Fitting a nanobody to a SnoaL-like domain

A surface that mixes charged and oily side chains poses an awkward problem: a binder has to cover the hydrophobic parts without stripping water from charges that it cannot pair. The site considered here, on a SnoaL-like domain-containing protein from Bacteroidota, presented such a mixture across helices, loops and a strand.

The target sequence: MTTQQAIMTTQEVAARFNELAQQEKWFQIQEELFAGNVKSIDPVNSPYMGYAEGKEAVRQKGEEFVSRITDLHRAYTSEPIVTGNHFAVTRELEITVQPHGRIQMNEIMLYEVKDGQIISEQFFY

The starting nanobody: QLQLVESGGGLVQAGGSMRLSCAASRNISDLPLGWHRQAPGKQRELVAKIFSRYPSYADSVKGRFTISRDNTKNTVYLQMNSLKVEDTAVYYCAALEIQDKRKYWGQGTQVTVSS

Predicted starting complex, target first:
């Protein structure tokens, strides 16, 4: 009954993602576009962040990381490349973050879409 | 642009308490926020910071100072208890605005702790 909402295509999800990402509204992206069972996957031996599953745990993962940032020097996010049920962006981020100090992260961010929602985000750095 | 205005400083006896406030000119709910201080002849140092549910504190103030915020008033607070003479400094509010990639500072408020 309440399912008359239009299901966004992968292209439409990527477009909304891009609109928000260019404004650095990363938590709004999570609020609007993430599925309840979303997975957030960092490299296996990441010194910065680890795996999280579920919308709340993924939110907390991001909040904890941001809470350690003391300075933001540069941030850039590409427009998405979209194919099938995936889209990807590149992100270049230079920050000072405890306990690591000033770091530069250059990454590919890969998103999988199902039923108009992001069901996984995976980072390569 | 984000403007930050500190208030609540002044003179207090050692062992006393004081609460600093920092009013922001717009919504701060998704910004990392902090308090720094600068004593005469010293470099500015981080005292406390908060983002979401994650506060953190310099070792010298742990257990005595508490950072908090009220997003409905766009205000961040520093509750300072068990004040010591070495807490004497100008206290600055800071916010990290991710969207424009800048760190914003207030003008500071003097805290003087007398023995």
């Amino acid at each position: 009954m309440t399912t008359q909402q239009a299901i966004m295509t992968t292209q439409e999800v990527a477009a909304r993602f891009n609109e928000l990402a260019q404004q650095e509204k990363w938590f709004q992206i999570q609020e609007e576009l993430f599925a309840g069972n979303v997975k957030s996957i960092d490299p296996v031996n990441s010194p910065y962040m680890g795996y999280a599953e579920g919308k709340e745990a993924v939110r907390q993962k991001g909040e904890e990381f941001v809470s350690r940032i003391t300075d933001l020097h540069r941030a850039y996010t590409s427009e998405p490349i979209v194919t099938g049920n995936h889209f990807a962006v590149t992100r270049e981020l230079e920050i000072t973050v405890q306990p690591h100090g000033r770091i530069q992260m250059n990454e590919i961010m890969l998103y999988e879409v199902k039923d108009g929602q992001i069901i996984s985000e995976q980072f390569f750095y | 642009q984000l403007q930050l205005v500190e208030s609540g400083g002044g003179l207090v006896q050692a062992g006393g308490s004081m609460r600093l406030s920092c009013a922001a000119s717009r919504n701060i709910s998704d910004l990392p926020l902090g308090w720094h201080r600068q004593a005469p002849g010293k470099q500015r140092e981080l005292v406390a910071k908060i983002f979401s549910r994650y506060p953190s504190y310099a070792d010298s103030v742990k257990g005595r100072f508490t950072i908090s915020r009220d997003n409905t008033k766009n205000t961040v607070y520093l509750q300072m208890n068990s004040l010591k003479v070495e807490d004497t400094a100008v206290y600055y509010c800071a916010a990290l605005e991710i969207q424009d990639k800048r760190k914003y500072w207030g003008q500071g408020t003097q805290v003087t702790v007398s023995s």

All structures and outcomes here were computed, and none came from a measurement. At each step, a script mutated the reference, meaning the best design so far. Residues are numbered sequentially along each chain, not by an antibody scheme, and CDR1 to CDR3 are the nanobody's binding loops.

The first step changed the binder's Asp30 to Thr, Arg53 to Tyr and Lys103 to Arg. Asp30 had no steady contact, Arg53 grazed the target's Gln60 and Glu63, and Lys103 formed a hydrogen bond to the backbone of target Thr70 and a salt bridge with Asp71. The set was predicted to impair binding and gave no reliable pose. Disturbing the lysine's polar contacts may have mattered, but no mutation was isolated.

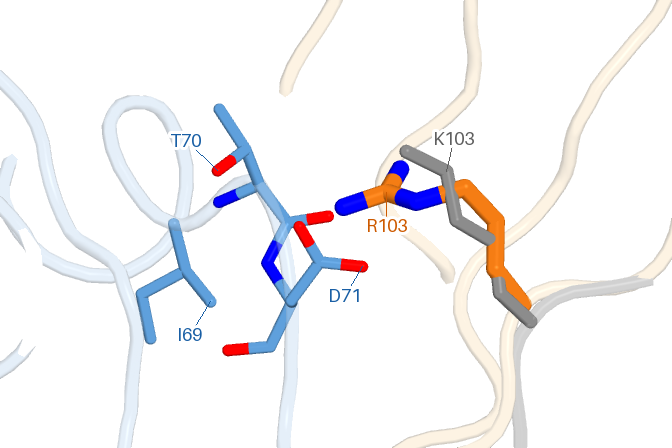
Lys103 to Arg, overlaid on the earlier pose, with the old side chain gray, the new one orange, and target Ile69, Thr70 and Asp71 blue. Dashes in these pictures mark polar contacts in a single prediction; some don't hold up in repeat predictions, and the text doesn't count them.

Step two changed Lys49 to Leu in CDR2. The lysine had rested against target Thr70 and hydrogen-bonded to Gln98. This mutation was predicted to improve binding greatly, and the variant became the reference. Leucine lay against the target's Arg68 and Thr70. Partly burying a positive charge near that arginine had probably cost more than the hydrogen bond repaid.

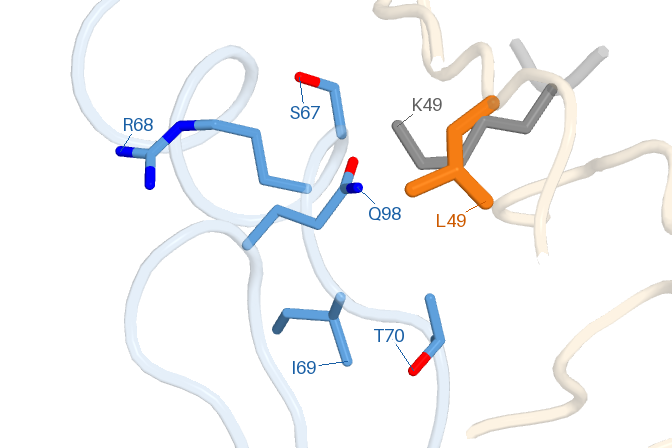
Lys49 to Leu beside target Arg68, Thr70 and Gln98.

Step three combined Leu49 to Lys, Phe51 to Gly and Ile98 to Leu. On the target, Leu49 had touched Arg68 and Thr70, Phe51 had nestled among Phe27, Glu63, Val66 and Ser67, and Ile98 had met Glu24 and Leu72. The variant was far inferior by the score and could not be placed with confidence. The restored charge and the missing ring were both plausible causes.

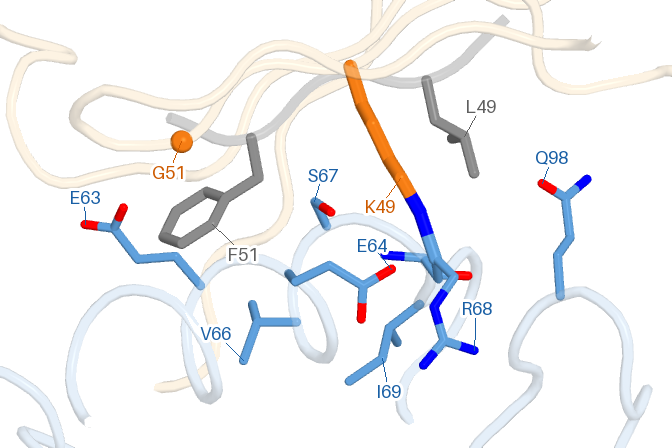
Leu49 to Lys and Phe51 to Gly near target Glu63, Val66, Ser67 and Arg68.

In CDR3, step four changed Leu96 to Val and Lys101 to Phe. The leucine had contacted target Asp71 and Leu72, and the lysine Leu72 and Ala75. The pair was predicted to diminish binding sharply. Val96 now touched the target's Thr70 and Leu72, while Phe101 reached Glu24, Leu72 and Ala75. These contacts did not readily explain so large a drop, though losing a positive charge near an acidic surface may have contributed.

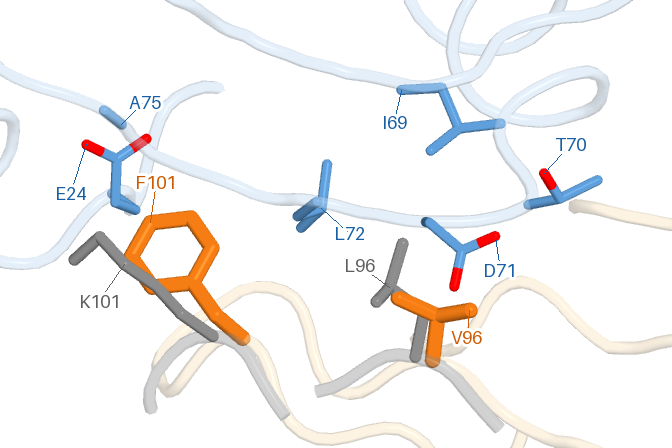
Leu96 to Val and Lys101 to Phe with target Glu24, Asp71, Leu72 and Ala75.

Step five paired Phe51 to Tyr with Arg53 to Leu. Phe51 had occupied the patch around target Phe27 and Val66, while Arg53 had only skimmed Glu56 and Gln60. The result was far inferior by the score, with no dependable pose. Tyrosine adds just a hydroxyl, but that group can be costly in a snug, oily site. The loss of the arginine could also have been responsible.

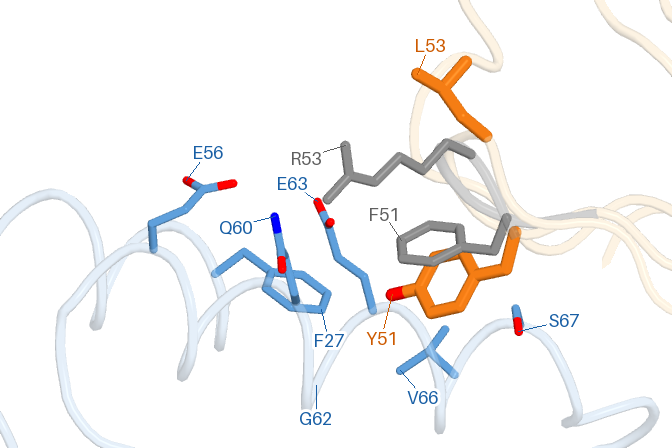
Phe51 to Tyr and Arg53 to Leu, overlaid on the earlier pose near target Phe27, Glu56, Glu63 and Val66.

Step six brought Phe51 to Ile, Ser56 to Pro and Lys101 to Leu. Phe51 had covered the same patch, Ser56 had brushed target Ser67 and Arg68, and Lys101 had lain along Leu72 and Ala75. Together they were predicted to impair binding severely, and the pose was uncertain. Isoleucine may have been a poor substitute for a flat ring, or proline may have strained CDR2.

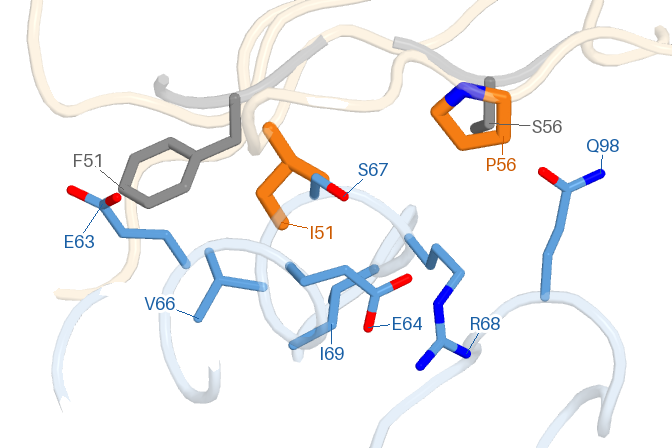
Phe51 to Ile and Ser56 to Pro, overlaid on the earlier pose near target Val66, Ser67 and Arg68.

Step seven changed Leu49 to Asn and Gln99 to Leu. Leu49 had leaned on target Arg68 and Thr70, and Gln99 had hydrogen-bonded to the backbone of target Gln23. Predicted binding was essentially unchanged, so the reference stayed. Asn49 made hydrogen bonds to the target backbone at Ser67 and Ile69, binder Ser56 also bonded to that of Ser67, and Leu99 hardly reached Gln23. Gains and losses may have cancelled, but the tie suggested that position 49 needed to be rid of lysine more than it needed to be oily.

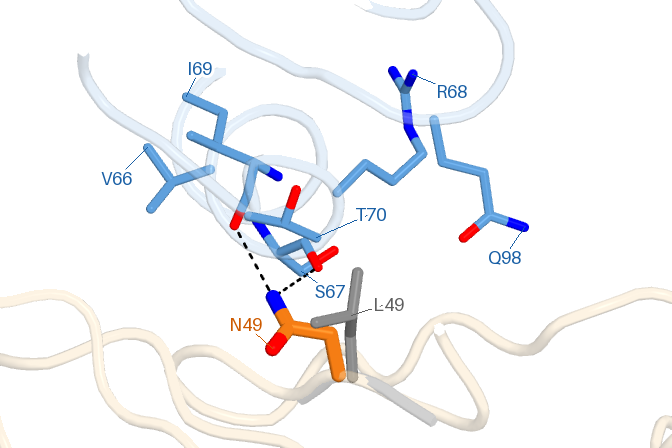
Leu49 to Asn beside target Ser67, Arg68, Ile69 and Thr70.

Step eight combined Pro32 to Ile, Ser52 to Lys and Ile98 to Leu. Pro32, in CDR1, had scarcely reached target Val66 and Ile69, Ser52 had hydrogen-bonded to Glu63, and Ile98 had touched Glu24 and Leu72. The set was predicted to boost binding, and all three mutations entered the reference.

Ile32 now pressed against the target's Val66 and Ile69, Lys52 lay against Glu63 without the hydrogen bond, and Leu98 met Val66 and Leu72. Nearby, binder Gln99 gained contact with target Glu24, while binder Leu96 lost Leu72. Fuller coverage of the hydrophobic patch was a likely reason for the gain, although the credit belonged to the set.

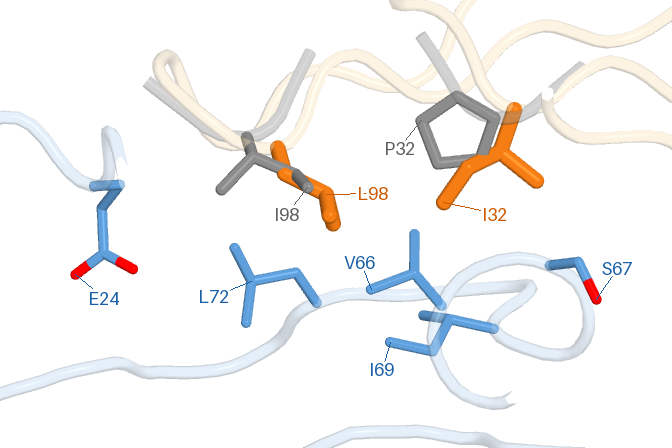
Ile98 to Leu and Pro32 to Ile with target Glu24, Val66, Ile69 and Leu72.

Step nine changed Tyr54 to Thr and Glu97 to Asp. The tyrosine had stretched across target Gln60, Glu63, Glu64 and Ser67, whereas Glu97 had no lasting contact. The variant was superior by the score and became the reference. Thr54 kept the target's Glu64 and Ser67, and Asp97 remained unengaged. Binder Arg53 gained a salt bridge to target Glu63, though it also came near the like-charged Arg59. Removing the bulky ring may have let CDR2 settle better against the helix, but an indirect effect of Asp97 could not be excluded.

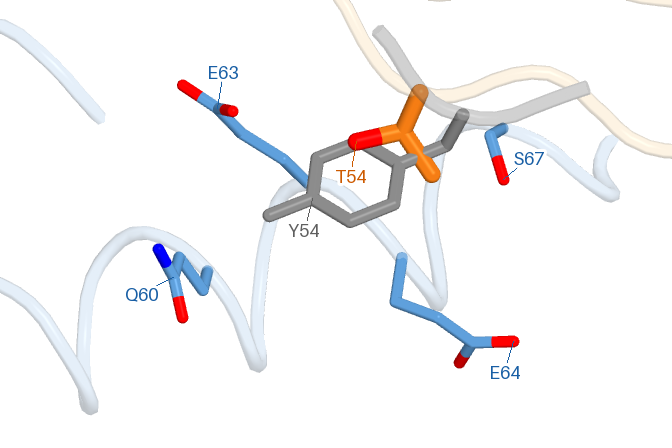
Tyr54 to Thr beside target Gln60, Glu63, Glu64 and Ser67.

Step ten changed only Leu96 to Ile, where the leucine had rested on target Asp71. The score was about level, and the mutation was not kept. Isoleucine touched the target's Ile69, Thr70 and Asp71, but binder Arg53 lost its bridge to Glu63 and binder Leu98 lost Leu72. Contacts seemed to have been redistributed with no net benefit.

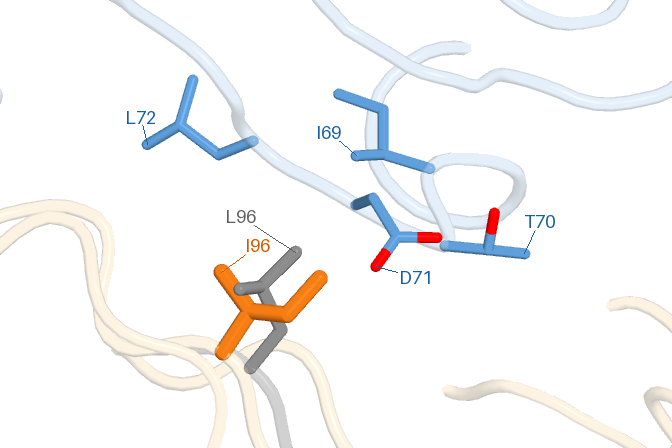
Leu96 to Ile along target Ile69, Thr70, Asp71 and Leu72.

Step eleven paired Thr54 to Lys with Lys103 to His. Thr54 had touched target Glu64 and Ser67, and Lys103 had held the Thr70 backbone and Asp71. The pair was predicted to diminish binding greatly, leaving no trustworthy pose. Histidine, shorter and mostly neutral, probably could not maintain the salt bridge, though a long lysine at 54 may also have fitted badly.

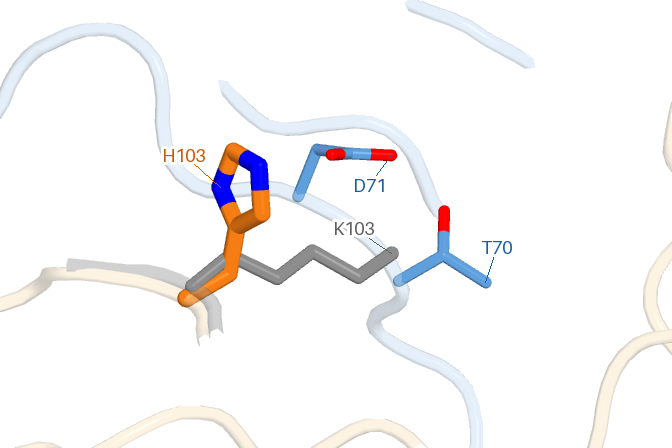
Lys103 to His, overlaid on the earlier pose beside target Thr70 and Asp71.

Step twelve changed Phe51 to Gly and Arg53 to Lys. The ring had sat among target Phe27, Glu63, Val66 and Ser67, and the arginine had formed salt bridges with Glu56 and Glu63 near Arg59. This variant was far inferior by the score, and its placement was unresolved. Glycine presumably left the hydrophobic patch uncovered, and lysine may not have reproduced the arginine's pairing.

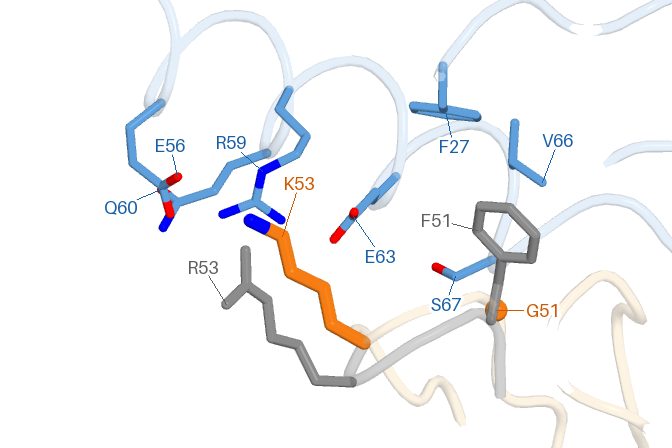
Arg53 to Lys and Phe51 to Gly, overlaid on the earlier pose near target Phe27, Glu56, Glu63 and Val66.

Step thirteen took Thr54 to Ile, replacing a side chain that had met target Glu64 and Ser67. Predicted binding hardly moved, and threonine stayed. Isoleucine kept those partners and added Glu63, while, among other shifts, binder Arg53 lost its bridge to target Glu56. Both side chains are compact and branched, so shape may have mattered more here than the hydroxyl.

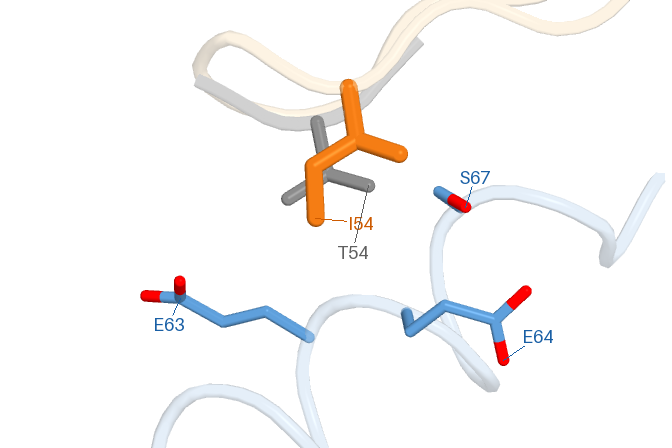
Thr54 to Ile beside target Glu63, Glu64 and Ser67.

Step fourteen combined Ile32 to Val, Leu96 to Tyr and Lys101 to Tyr. On the target, Ile32 had covered Val66 and Ile69, Leu96 had touched Asp71, and Lys101 had touched Leu72. The mutations were predicted to impair binding heavily, and no convincing pose emerged. The new rings may have crowded the target strand, while valine may have weakened the hydrophobic packing.

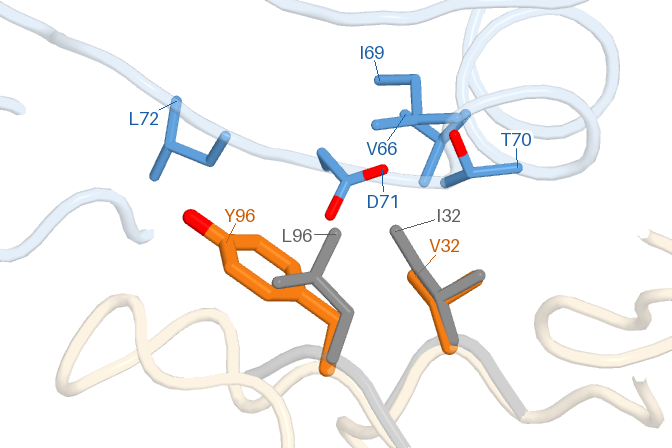
Leu96 to Tyr and Ile32 to Val, overlaid on the earlier pose near target Val66, Ile69 and Asp71.

Step fifteen changed Tyr57 to Phe at a CDR2 position with no steady target contact. The variant was comparable by the score and was not adopted. Phenylalanine likewise stayed off the target, which probably explained the indifference, although binder Arg53 lost its bridge to target Glu63.

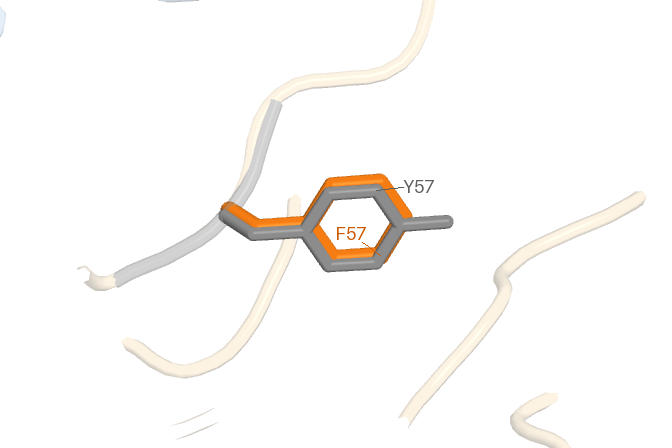
Tyr57 to Phe, with no target residue near enough to draw.

Step sixteen changed Lys101 to Gly, removing a side chain that had lain against target Leu72. Predicted binding stayed about the same, as did the reference. Glycine only grazed Leu72, and binder Leu96 picked up target Thr70. The lysine appeared dispensable here, so the earlier losses involving position 101 more likely reflected bulky replacements or their companion mutations than lost charge.

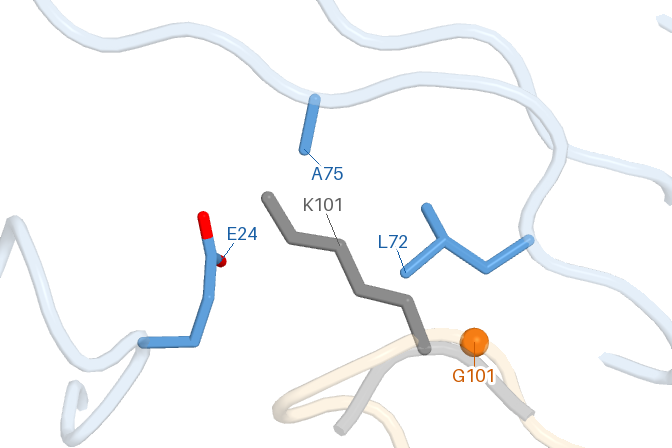
Lys101 to Gly near target Glu24, Leu72 and Ala75.

The best design overall was the one from step nine, carrying Pro32 to Ile, Lys49 to Leu, Ser52 to Lys, Tyr54 to Thr, Glu97 to Asp and Ile98 to Leu. It was far superior to the start by the score, and its interface was modelled with confidence.

The final sequence: QLQLVESGGGLVQAGGSMRLSCAASRNISDLILGWHRQAPGKQRELVALIFKRTPSYADSVKGRFTISRDNTKNTVYLQMNSLKVEDTAVYYCAALDLQDKRKYWGQGTQVTVSS

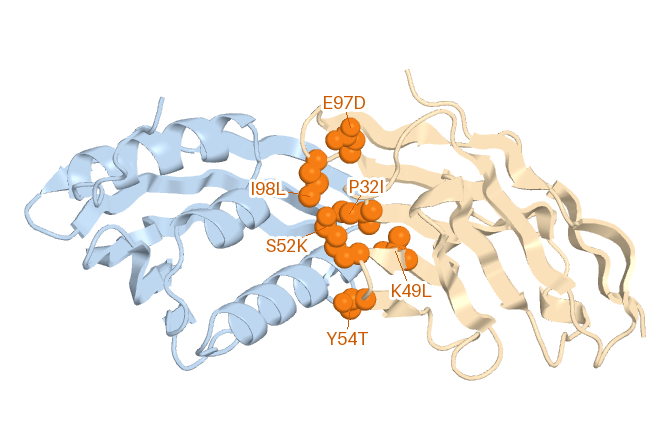
The whole final complex, with the target pale blue, the binder pale orange and the side chains that differ from the start as orange spheres.

Against this target, the predictions favored a hydrophobic center with polar anchors around it. Binder Phe51 sat against target Phe27 and Val66, with the aliphatic Ile32 and Leu98 covering the target's Val66, Ile69 and Leu72. Binder Lys103 held the target strand at Thr70 and Asp71. Binder Arg53 paired with target Glu56 and Glu63, though either bridge could lapse with little effect. The clearest preference was for an uncharged residue at binder position 49, near target Arg68, where leucine served and asparagine appeared tolerable. A compact threonine or isoleucine suited position 54.

The predictions argued against lysine at 49 and, less directly, against replacing the binder's Phe51, Arg53 or Lys103 or putting large hydrophobic residues at 101. Those latter changes always accompanied a loss, but were only tried alongside other mutations.